Q: What is the target?

A: A Gossypium (cotton) protein annotated as "pentacotripeptide-repeat region of PRORP domain-containing protein", or possibly one domain of it.

Q: Here is its sequence: MLKGLCKTGNTGRAVRFLRLMESRGYEPNIVAYNTILDCLCKNGLLKEALDLFSEVKVKGIRPDIFTYTCLIHGMCFGPAGGGNKAFE

The starting binder is this nanobody: QVQLQESGGGLVQAGGSLRLSCAASGRTSSIKPMAWFRQTPGKEREFVAAIRLSDGRTLYADSVKGRLTISRGNAKNTVSLQMNVLKPDDTAVYYCAAFSLEGSVPPSYWGQGTQVTVSS

Folding the sequences together gives this model.
């Protein structure tokens, strides 16, 4: 489900699906977060990706190598990523 | 192809400092960020720090913030990792990585790694 929504560019729907899971008592793991982060970064939505990454950290979920690889790839999509002051 | 060469590893006492360097050569014009990762025996490779070469913007893992500093080196397509107040837990093989926008999937390039050993 999440991967399908991300591949079609439905990033907003993917995030809403994650929130629905949480509201139904499901606790997303790092794999679910990484899937959304990868989607956001590949679609050039670095600010949104960084916001979600902040949430991962606040919840005490430990980022892994895939988490950081997604964010690093987001840096590759040009100066739009440079406008997000929260990145540092 | 891109080749990455790390240098600066070695043995150091706890509380000491080391400075690692990594130079990229080859088809480097497409490289955007460079990064450091590390790996301890029996554990997965762990992100340390990344820097965007164009403007020096950085990203750090929480575990190293404040002690390890990534910066652009003196030479083009060179980065360094300043490692201060080293602890035995910092003992690892440190890998340089480079990221570019090539083809259908952005490839990442890895160096061979340099050993850092922190004695108590």
């Amino acid at each position: 489900m999440l991967k399908g929504l991300c591949k079609t560019g439905n990033t907003g729907r993917a995030v809403r699906f994650l929130r629905l899971m949480e509201s139904r008592g499901y606790e997303p793991n790092i794999v679910a977060y990484n899937t959304i982060l990868d989607c956001l970064c590949k679609n050039g939505l670095l600010k949104e990706a960084l916001d979600l990454f902040s949430e991962v950290k606040v919840k005490g979920i430990r980022p892994d190598i895939f988490t950081y690889t997604c964010l690093i790839h987001g840096m590759c999509f040009g100066p739009a990523g440079g406008g997000n002051k929260a990145f540092e | 192809q891109v080749q990455l060469q790390e240098s600066g590893g070695g043995l150091v006492q706890a509380g000491g400092s080391l400075r690692l360097s990594c130079a990229a050569s080859g088809r480097t014009s497409s490289i955007k960020p460079m990064a450091w990762f590390r790996q301890t025996p029996g554990k997965e490779r762990e992100f340390v720090a990344a820097i965007r070469l164009s403007d020096g913007r950085t990203l750090y893992a929480d575990s190293v913030k404040g002690r390890l500093t990534i910066s652009r080196g003196n030479a083009k397509n060179t980065v360094s990792l300043q490692m201060n107040v080293l602890k035995p837990d910092d003992t690892a093989v440190y890998y340089c990585a480079a990221f570019s926008l090539e083809g259908s999937v952005p490839p990442s390039y890895w160096g061979q790694g340099t050993q850092v050993t922190v004695s108590s």

Where is the site?

A: On a mostly helical, largely hydrophobic surface that includes target Tyr68, Ile72, Met75, Cys76 and Phe77, beside a loop carrying Phe87 and Glu88. The starting nanobody has no reliable placement, so its contacts are unknown. Numbering is sequential along each chain, with no antibody scheme. All structures and binding changes here are predicted, not measured.

Q: How does the first round, Ser104Gly in the binder's CDR3 loop, change affinity?

A: It probably leaves predicted affinity unchanged. Glycine removes a hydroxyl and frees the backbone, but the placement stays uncertain. The starting design remains the current lead.

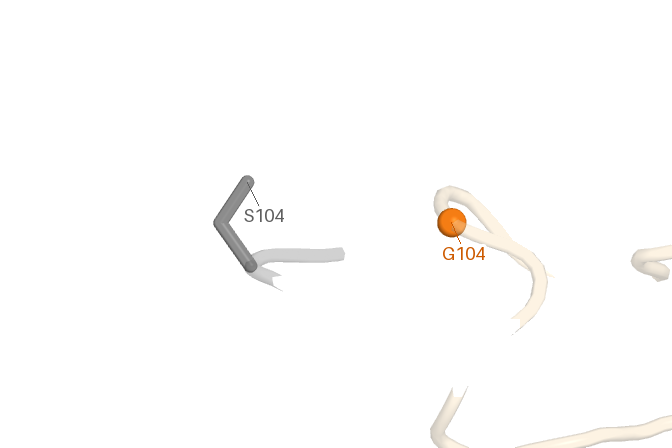
Ser104Gly, with the old binder laid onto the new pose, the old side chain gray and the new orange; target residues, otherwise blue, are too distant to draw. Here and below, any dashes link polar atoms that lie close in one sampled model; only those that persist from model to model count as bonds in the text.

Q: What is the net effect of Pro106Val, also in CDR3?

A: No net effect on binding is predicted. Valine rests against target Phe66, a hydrophobic pairing that apparently adds too little.

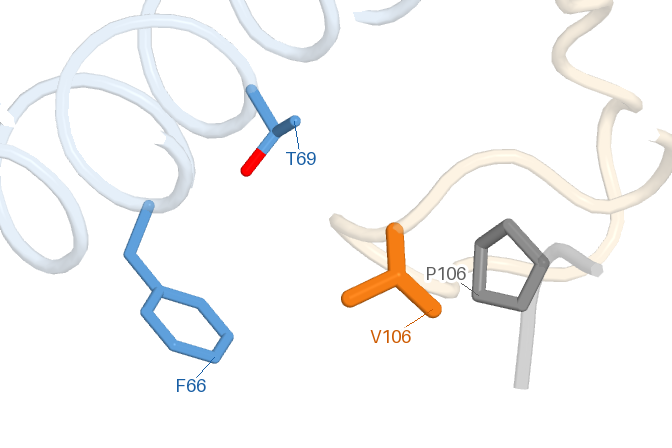
Pro106Val, overlaid on the new pose, with target Phe66 and Thr69.

Q: Would Val105Ile, next door, bind weaker or stronger?

A: Probably neither; the predictions are roughly equal. One extra carbon leaves the binder's position unresolved.

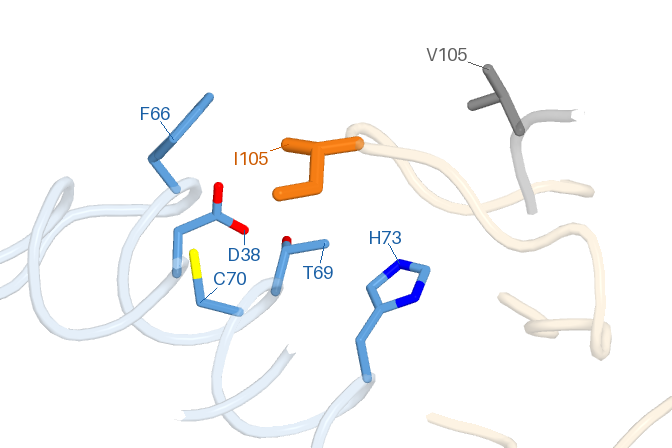
Val105Ile, overlaid on the new pose, with target Phe66, Thr69, Cys70 and His73.

Q: Characterise the outcome of Pro33Thr+Ala35Met in CDR1.

A: Predicted binding is unchanged. The pair adds a small polar side chain and a long hydrophobic one, with no dependable contacts to interpret.

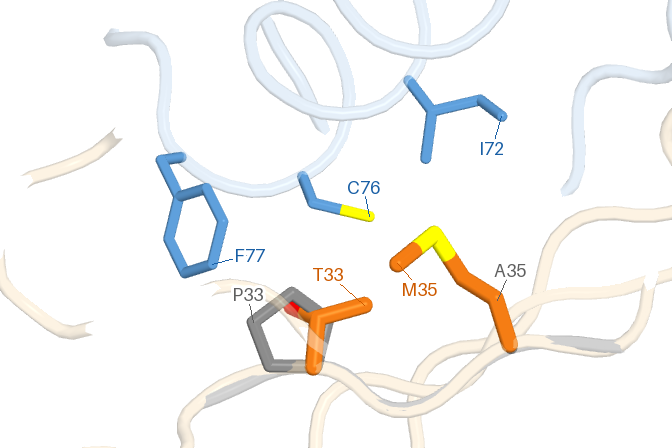
Pro33Thr+Ala35Met, overlaid on the new pose, with target Ile72, Cys76 and Phe77.

Q: Could Arg52Leu+Arg57Leu+Phe99Leu, across CDR2 and CDR3, cost the binder some grip?

A: No, the modelled grip stays as before. Trading two positive charges and a ring for leucines yields no clear docking.

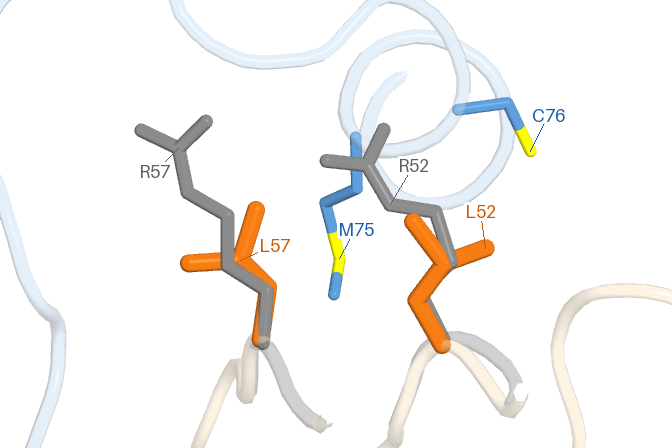
Arg52Leu+Arg57Leu, overlaid on the new pose, with target Met75 and Cys76.

Q: Predict the consequence of Arg52Ser for target engagement.

A: No change is expected. The short serine only grazes target Met75 and Cys76, probably burying little surface.

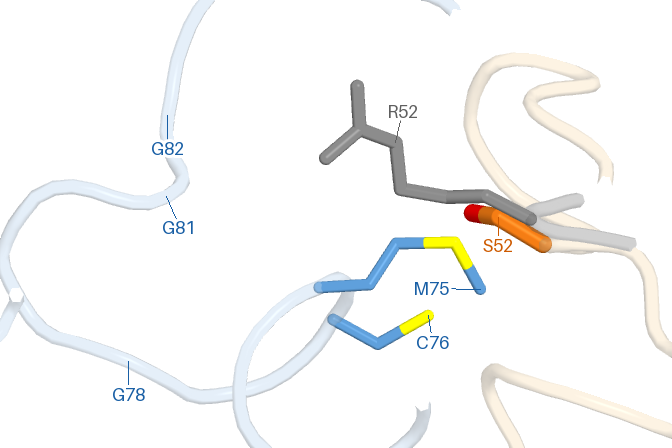
Arg52Ser with target Met75, Cys76 and Gly78.

Q: How does Arg52Lys, which keeps the charge, affect affinity?

A: Computed affinity stays about level. Lysine lies against target Cys76, but that contact brings no evident advantage.

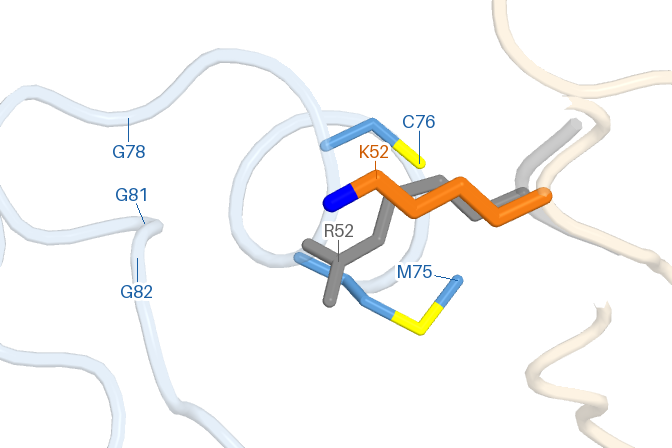
Arg52Lys with target Met75, Cys76 and Gly78.

Q: What is the net effect of Arg52His+Arg57Asn?

A: None is predicted. With shorter polar residues at both CDR2 positions, the binder still finds no definite seat.

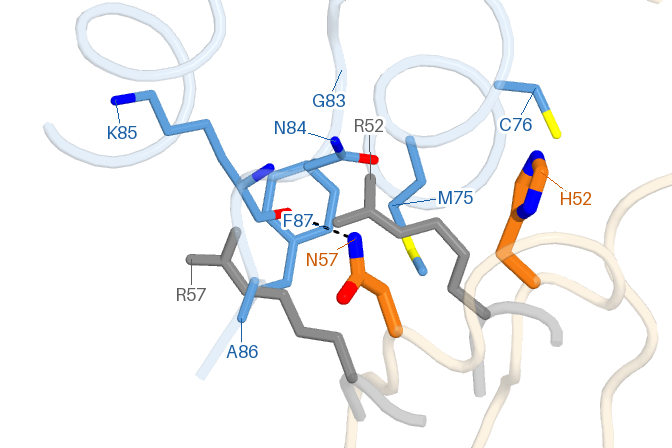
Arg52His+Arg57Asn with target Met75, Cys76, Asn84 and Phe87.

Q: Would Ala35Asp+Arg52Lys+Leu59Val, across CDR1 and CDR2, bind weaker or stronger than the current lead?

A: Roughly the same, by prediction. It adds an acid and shortens a hydrophobic side chain, but where either sits is unclear.

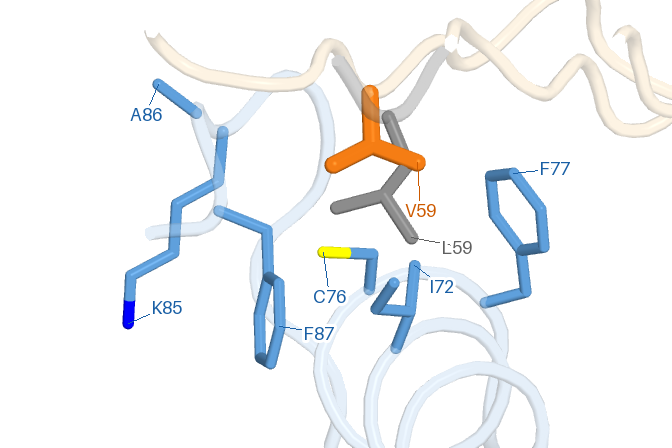
Leu59Val, overlaid on the new pose, with target Ile72, Cys76, Phe77 and Phe87.

Q: Characterise the outcome of Lys32Arg in CDR1.

A: Modelled binding is unchanged. The swap preserves the positive charge, and the placement remains doubtful.

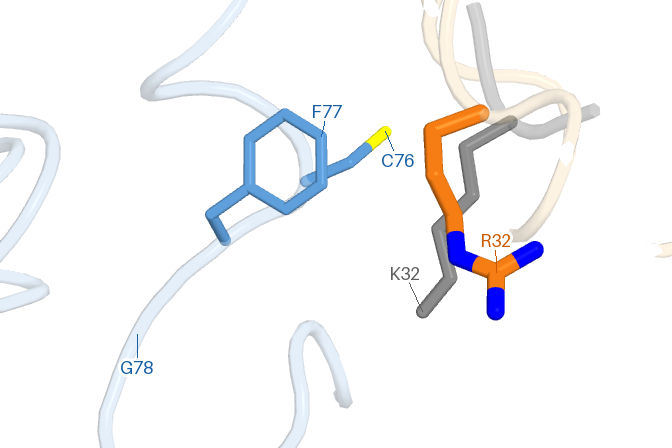
Lys32Arg with target Cys76, Phe77 and Gly78.

Q: Could Arg52Gly+Thr58Ser+Pro106Ile loosen the grip?

A: No, it is expected to stay as it is. These mutations may make CDR2 and CDR3 more flexible, but no trustworthy interface emerges.

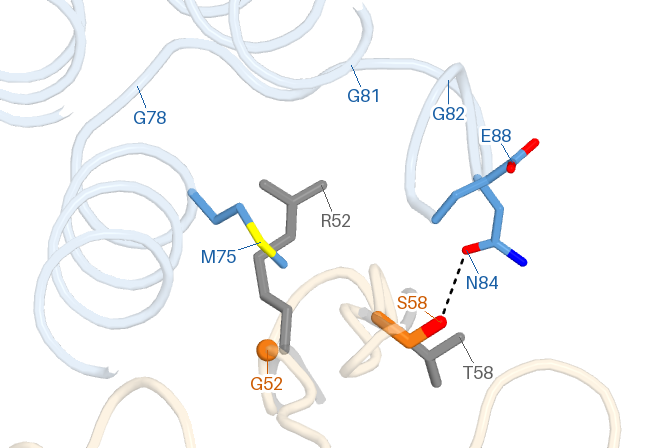
Arg52Gly+Thr58Ser with target Met75, Asn84 and Glu88.

Q: What would Leu59Phe+Leu101Tyr do to engagement?

A: Probably nothing, in the prediction. New aromatic rings in CDR2 and CDR3 do not settle the binder into place.

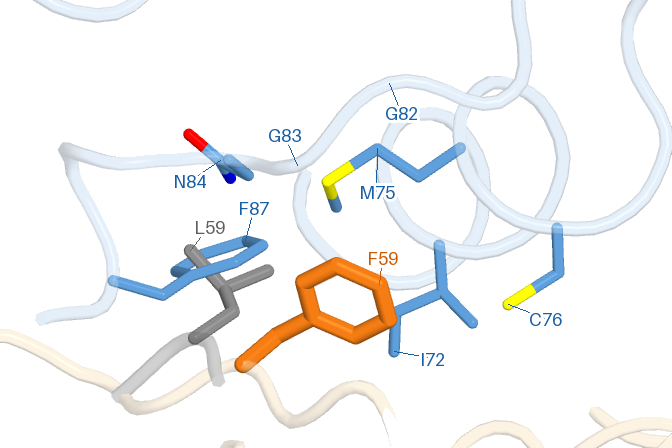
Leu59Phe with target Ile72, Met75, Cys76 and Phe87.

Q: How does Arg52Asn+Leu59Tyr change affinity?

A: Predicted affinity is about the same. Both residues can form hydrogen bonds, but no partners can be assigned. The current lead is still the starting design.

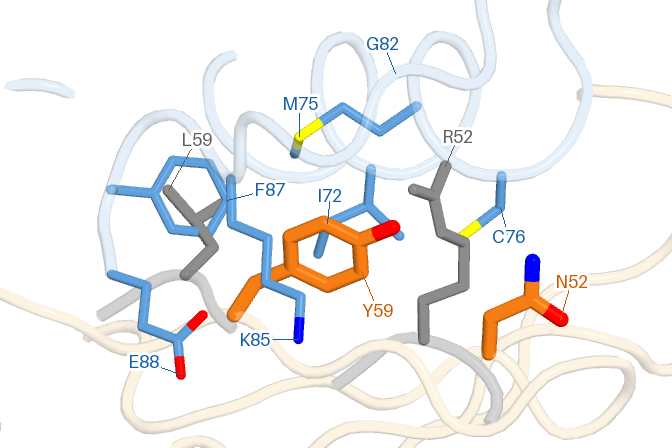
Arg52Asn+Leu59Tyr with target Ile72, Met75, Cys76 and Phe87.

Q: What is the net effect of Ala35Met alone, at a CDR1 alanine whose contacts are unknown?

A: A net gain in predicted binding, making this the current lead. The binder now has a defined position, with its Met35 against target Ile72. The long, flexible side chain plausibly reaches hydrophobic surface that alanine cannot. Since the same mutation brings no gain alongside Pro33Thr, that threonine seems to cancel the benefit.

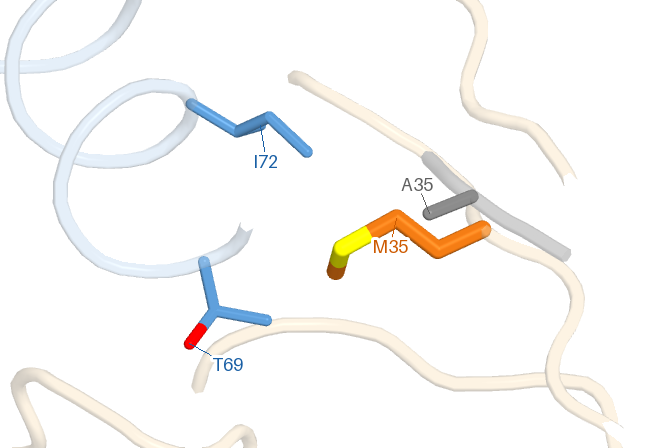
Ala35Met with target Thr69 and Ile72.

Q: Would adding Arg57Gly+Pro106Val make binding weaker or stronger?

A: In the current lead, Arg57 hydrogen-bonds to the backbone of target Asn84, leans on Asn84 and Phe87, and forms a salt bridge with Glu88. Binder Pro106 just brushes target Ile65 and Thr69. The prediction is stronger binding, and both mutations are carried forward.

Gly57 only skims target Phe87, and Val106 has no lasting contact. Binder Val105 trades packing on target Thr69 for a backbone hydrogen bond to it, while binder Trp110 leaves target Ile65. These contacts do not readily explain the gain. The loops may sit more comfortably, but neither mutation can be credited alone.

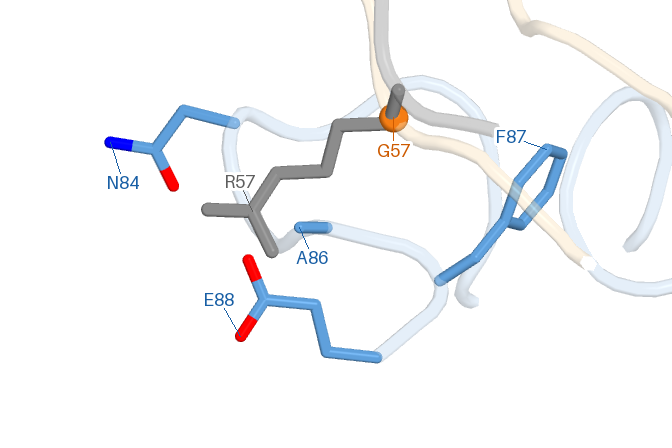
Arg57Gly with target Asn84, Ala86, Phe87 and Glu88.

Q: Characterise the outcome of Ile31Thr+Ser104Gly.

A: Ile31, in CDR1, has no persistent contact with the target, and Ser104 lightly touches target His73. Predicted binding is impaired, so the current lead stands.

Thr31 likewise has no steady partner and Gly104 still grazes target His73, but binder Lys32 loses its packing on target Cys76. Perhaps the bulkier, more hydrophobic isoleucine supports the shape of CDR1, though this round cannot separate the two mutations.

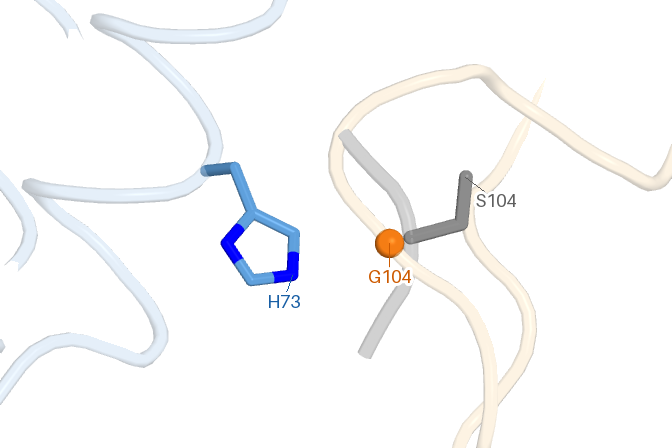
Ser104Gly with target His73.

Q: Could Arg52Asn+Thr58Ser+Phe99Trp cost the binder some grip?

A: Arg52 hydrogen-bonds to the backbone of target Met75 and lies against Cys76 and Phe87. Binder Thr58 brushes target Phe87 and Glu88, while binder Phe99 nestles among target Thr69, Ile72, His73 and Phe77. Yes, the predicted grip loosens greatly, and the mutations are dropped.

The binder can no longer be placed reliably. Asparagine may be too short to replace arginine's hydrogen bond, and tryptophan too large for phenylalanine's space, but any of the three changes could contribute.

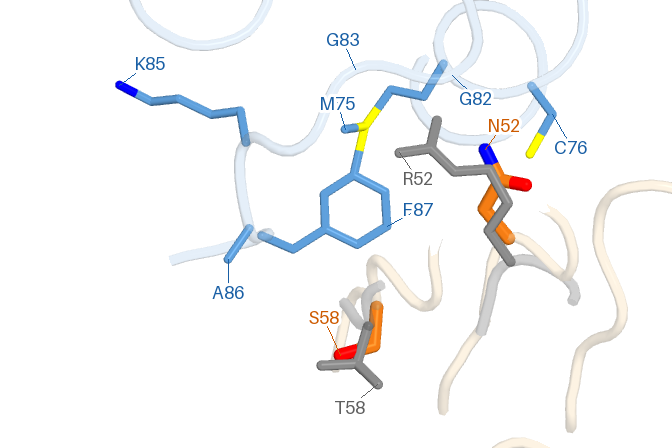
Arg52Asn+Thr58Ser with target Met75, Cys76, Lys85 and Phe87.

Q: Predict the consequence for engagement of Ser104Gly alone on the current lead.

A: The serine makes only glancing contact with target His73. No change in engagement is expected, and the lead keeps its serine.

Glycine forms a backbone hydrogen bond to that histidine, with no evident benefit. This points to Ile31Thr, alone or in combination with the glycine, as the likely source of the pair's earlier loss.

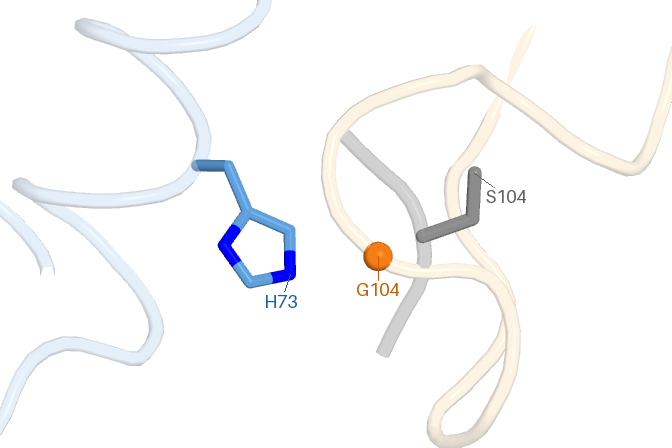
Ser104Gly with target His73.

Q: How does Pro33Val+Met35Ala+Glu102Arg change affinity?

A: Pro33 sits against target Ile72, Cys76 and Phe77, and binder Met35 against target Ile72. Glu102, in CDR3, has no regular partner on the target. The mutations probably raise predicted affinity, and the variant becomes the current lead.

The binder shifts, with its Val33 covering target Ile72, Met75 and Cys76, while its Ala35 and Arg102 make no sustained contact. Binder Leu59 gains packing on target Leu71 and Met75, and binder Arg52 exchanges packing on target Cys76 for Met75. Binder Lys32 and Phe37 lose target Phe77 and Thr69, respectively. Better burial of target Met75 may make binder Met35 dispensable, though no single mutation is isolated.

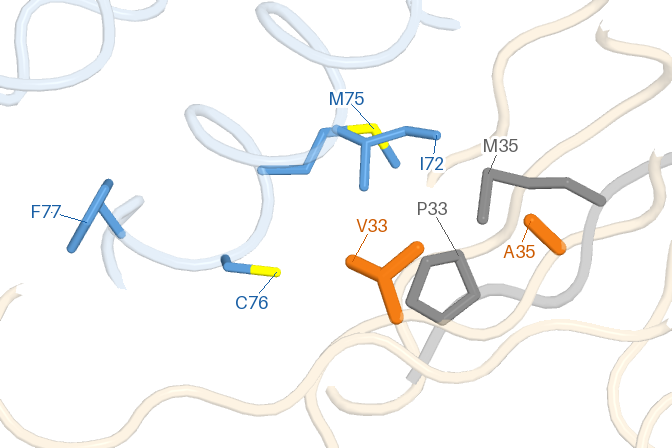
Pro33Val+Met35Ala with target Ile72, Met75, Cys76 and Phe77.

Q: Which design is best overall?

A: That one, which carries Pro33Val+Arg57Gly+Glu102Arg+Pro106Val, with position 35 back to alanine. Its predicted binding is far better than the starting design's, although confidence in the interface is only moderate.

Its sequence is: QVQLQESGGGLVQAGGSLRLSCAASGRTSSIKVMAWFRQTPGKEREFVAAIRLSDGGTLYADSVKGRLTISRGNAKNTVSLQMNVLKPDDTAVYYCAAFSLRGSVVPSYWGQGTQVTVSS

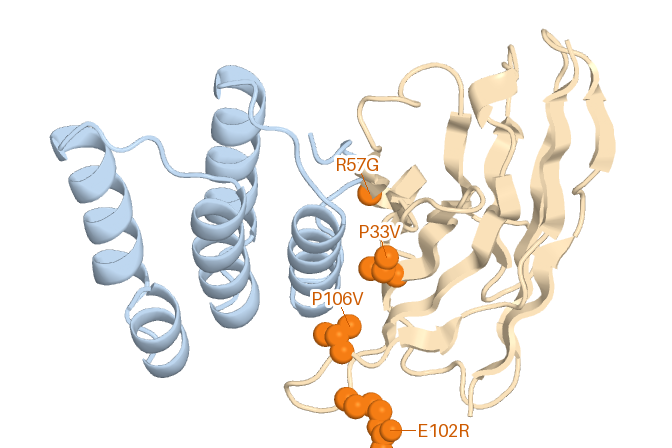
The whole final complex, with the target pale blue, the binder pale orange and side chains that differ from the start as orange spheres.

Q: What does this target want from a binder?

A: The predictions favor hydrophobic cover for its helical surface. Binder Val33, Phe37, Phe47, Ala50 and Phe99 surround target Ile72 with aliphatic and aromatic side chains, with Phe37 and Phe47 coming from the framework. Binder Leu59 covers target Tyr68, Leu71 and Met75. In CDR3, Leu101 meets target Phe77, and the binder's Val106 now reaches target His73, Cys76 and Phe77.

Around that patch, the modelled interface uses charged residues. The binder's long Arg52 reaches the backbone of target Met75, and its Lys32 rests on target Cys76. Framework Asp62 and Lys65 form salt bridges with target Lys57 and Glu88, respectively, though no round tests them.

The predictions argue against Arg52Asn+Thr58Ser+Phe99Trp as a set, and probably against threonine at binder position 31, even without direct contact there. They favor overall fit above any single contact: a design can lose a salt bridge and improve, or gain a hydrogen bond and stay level.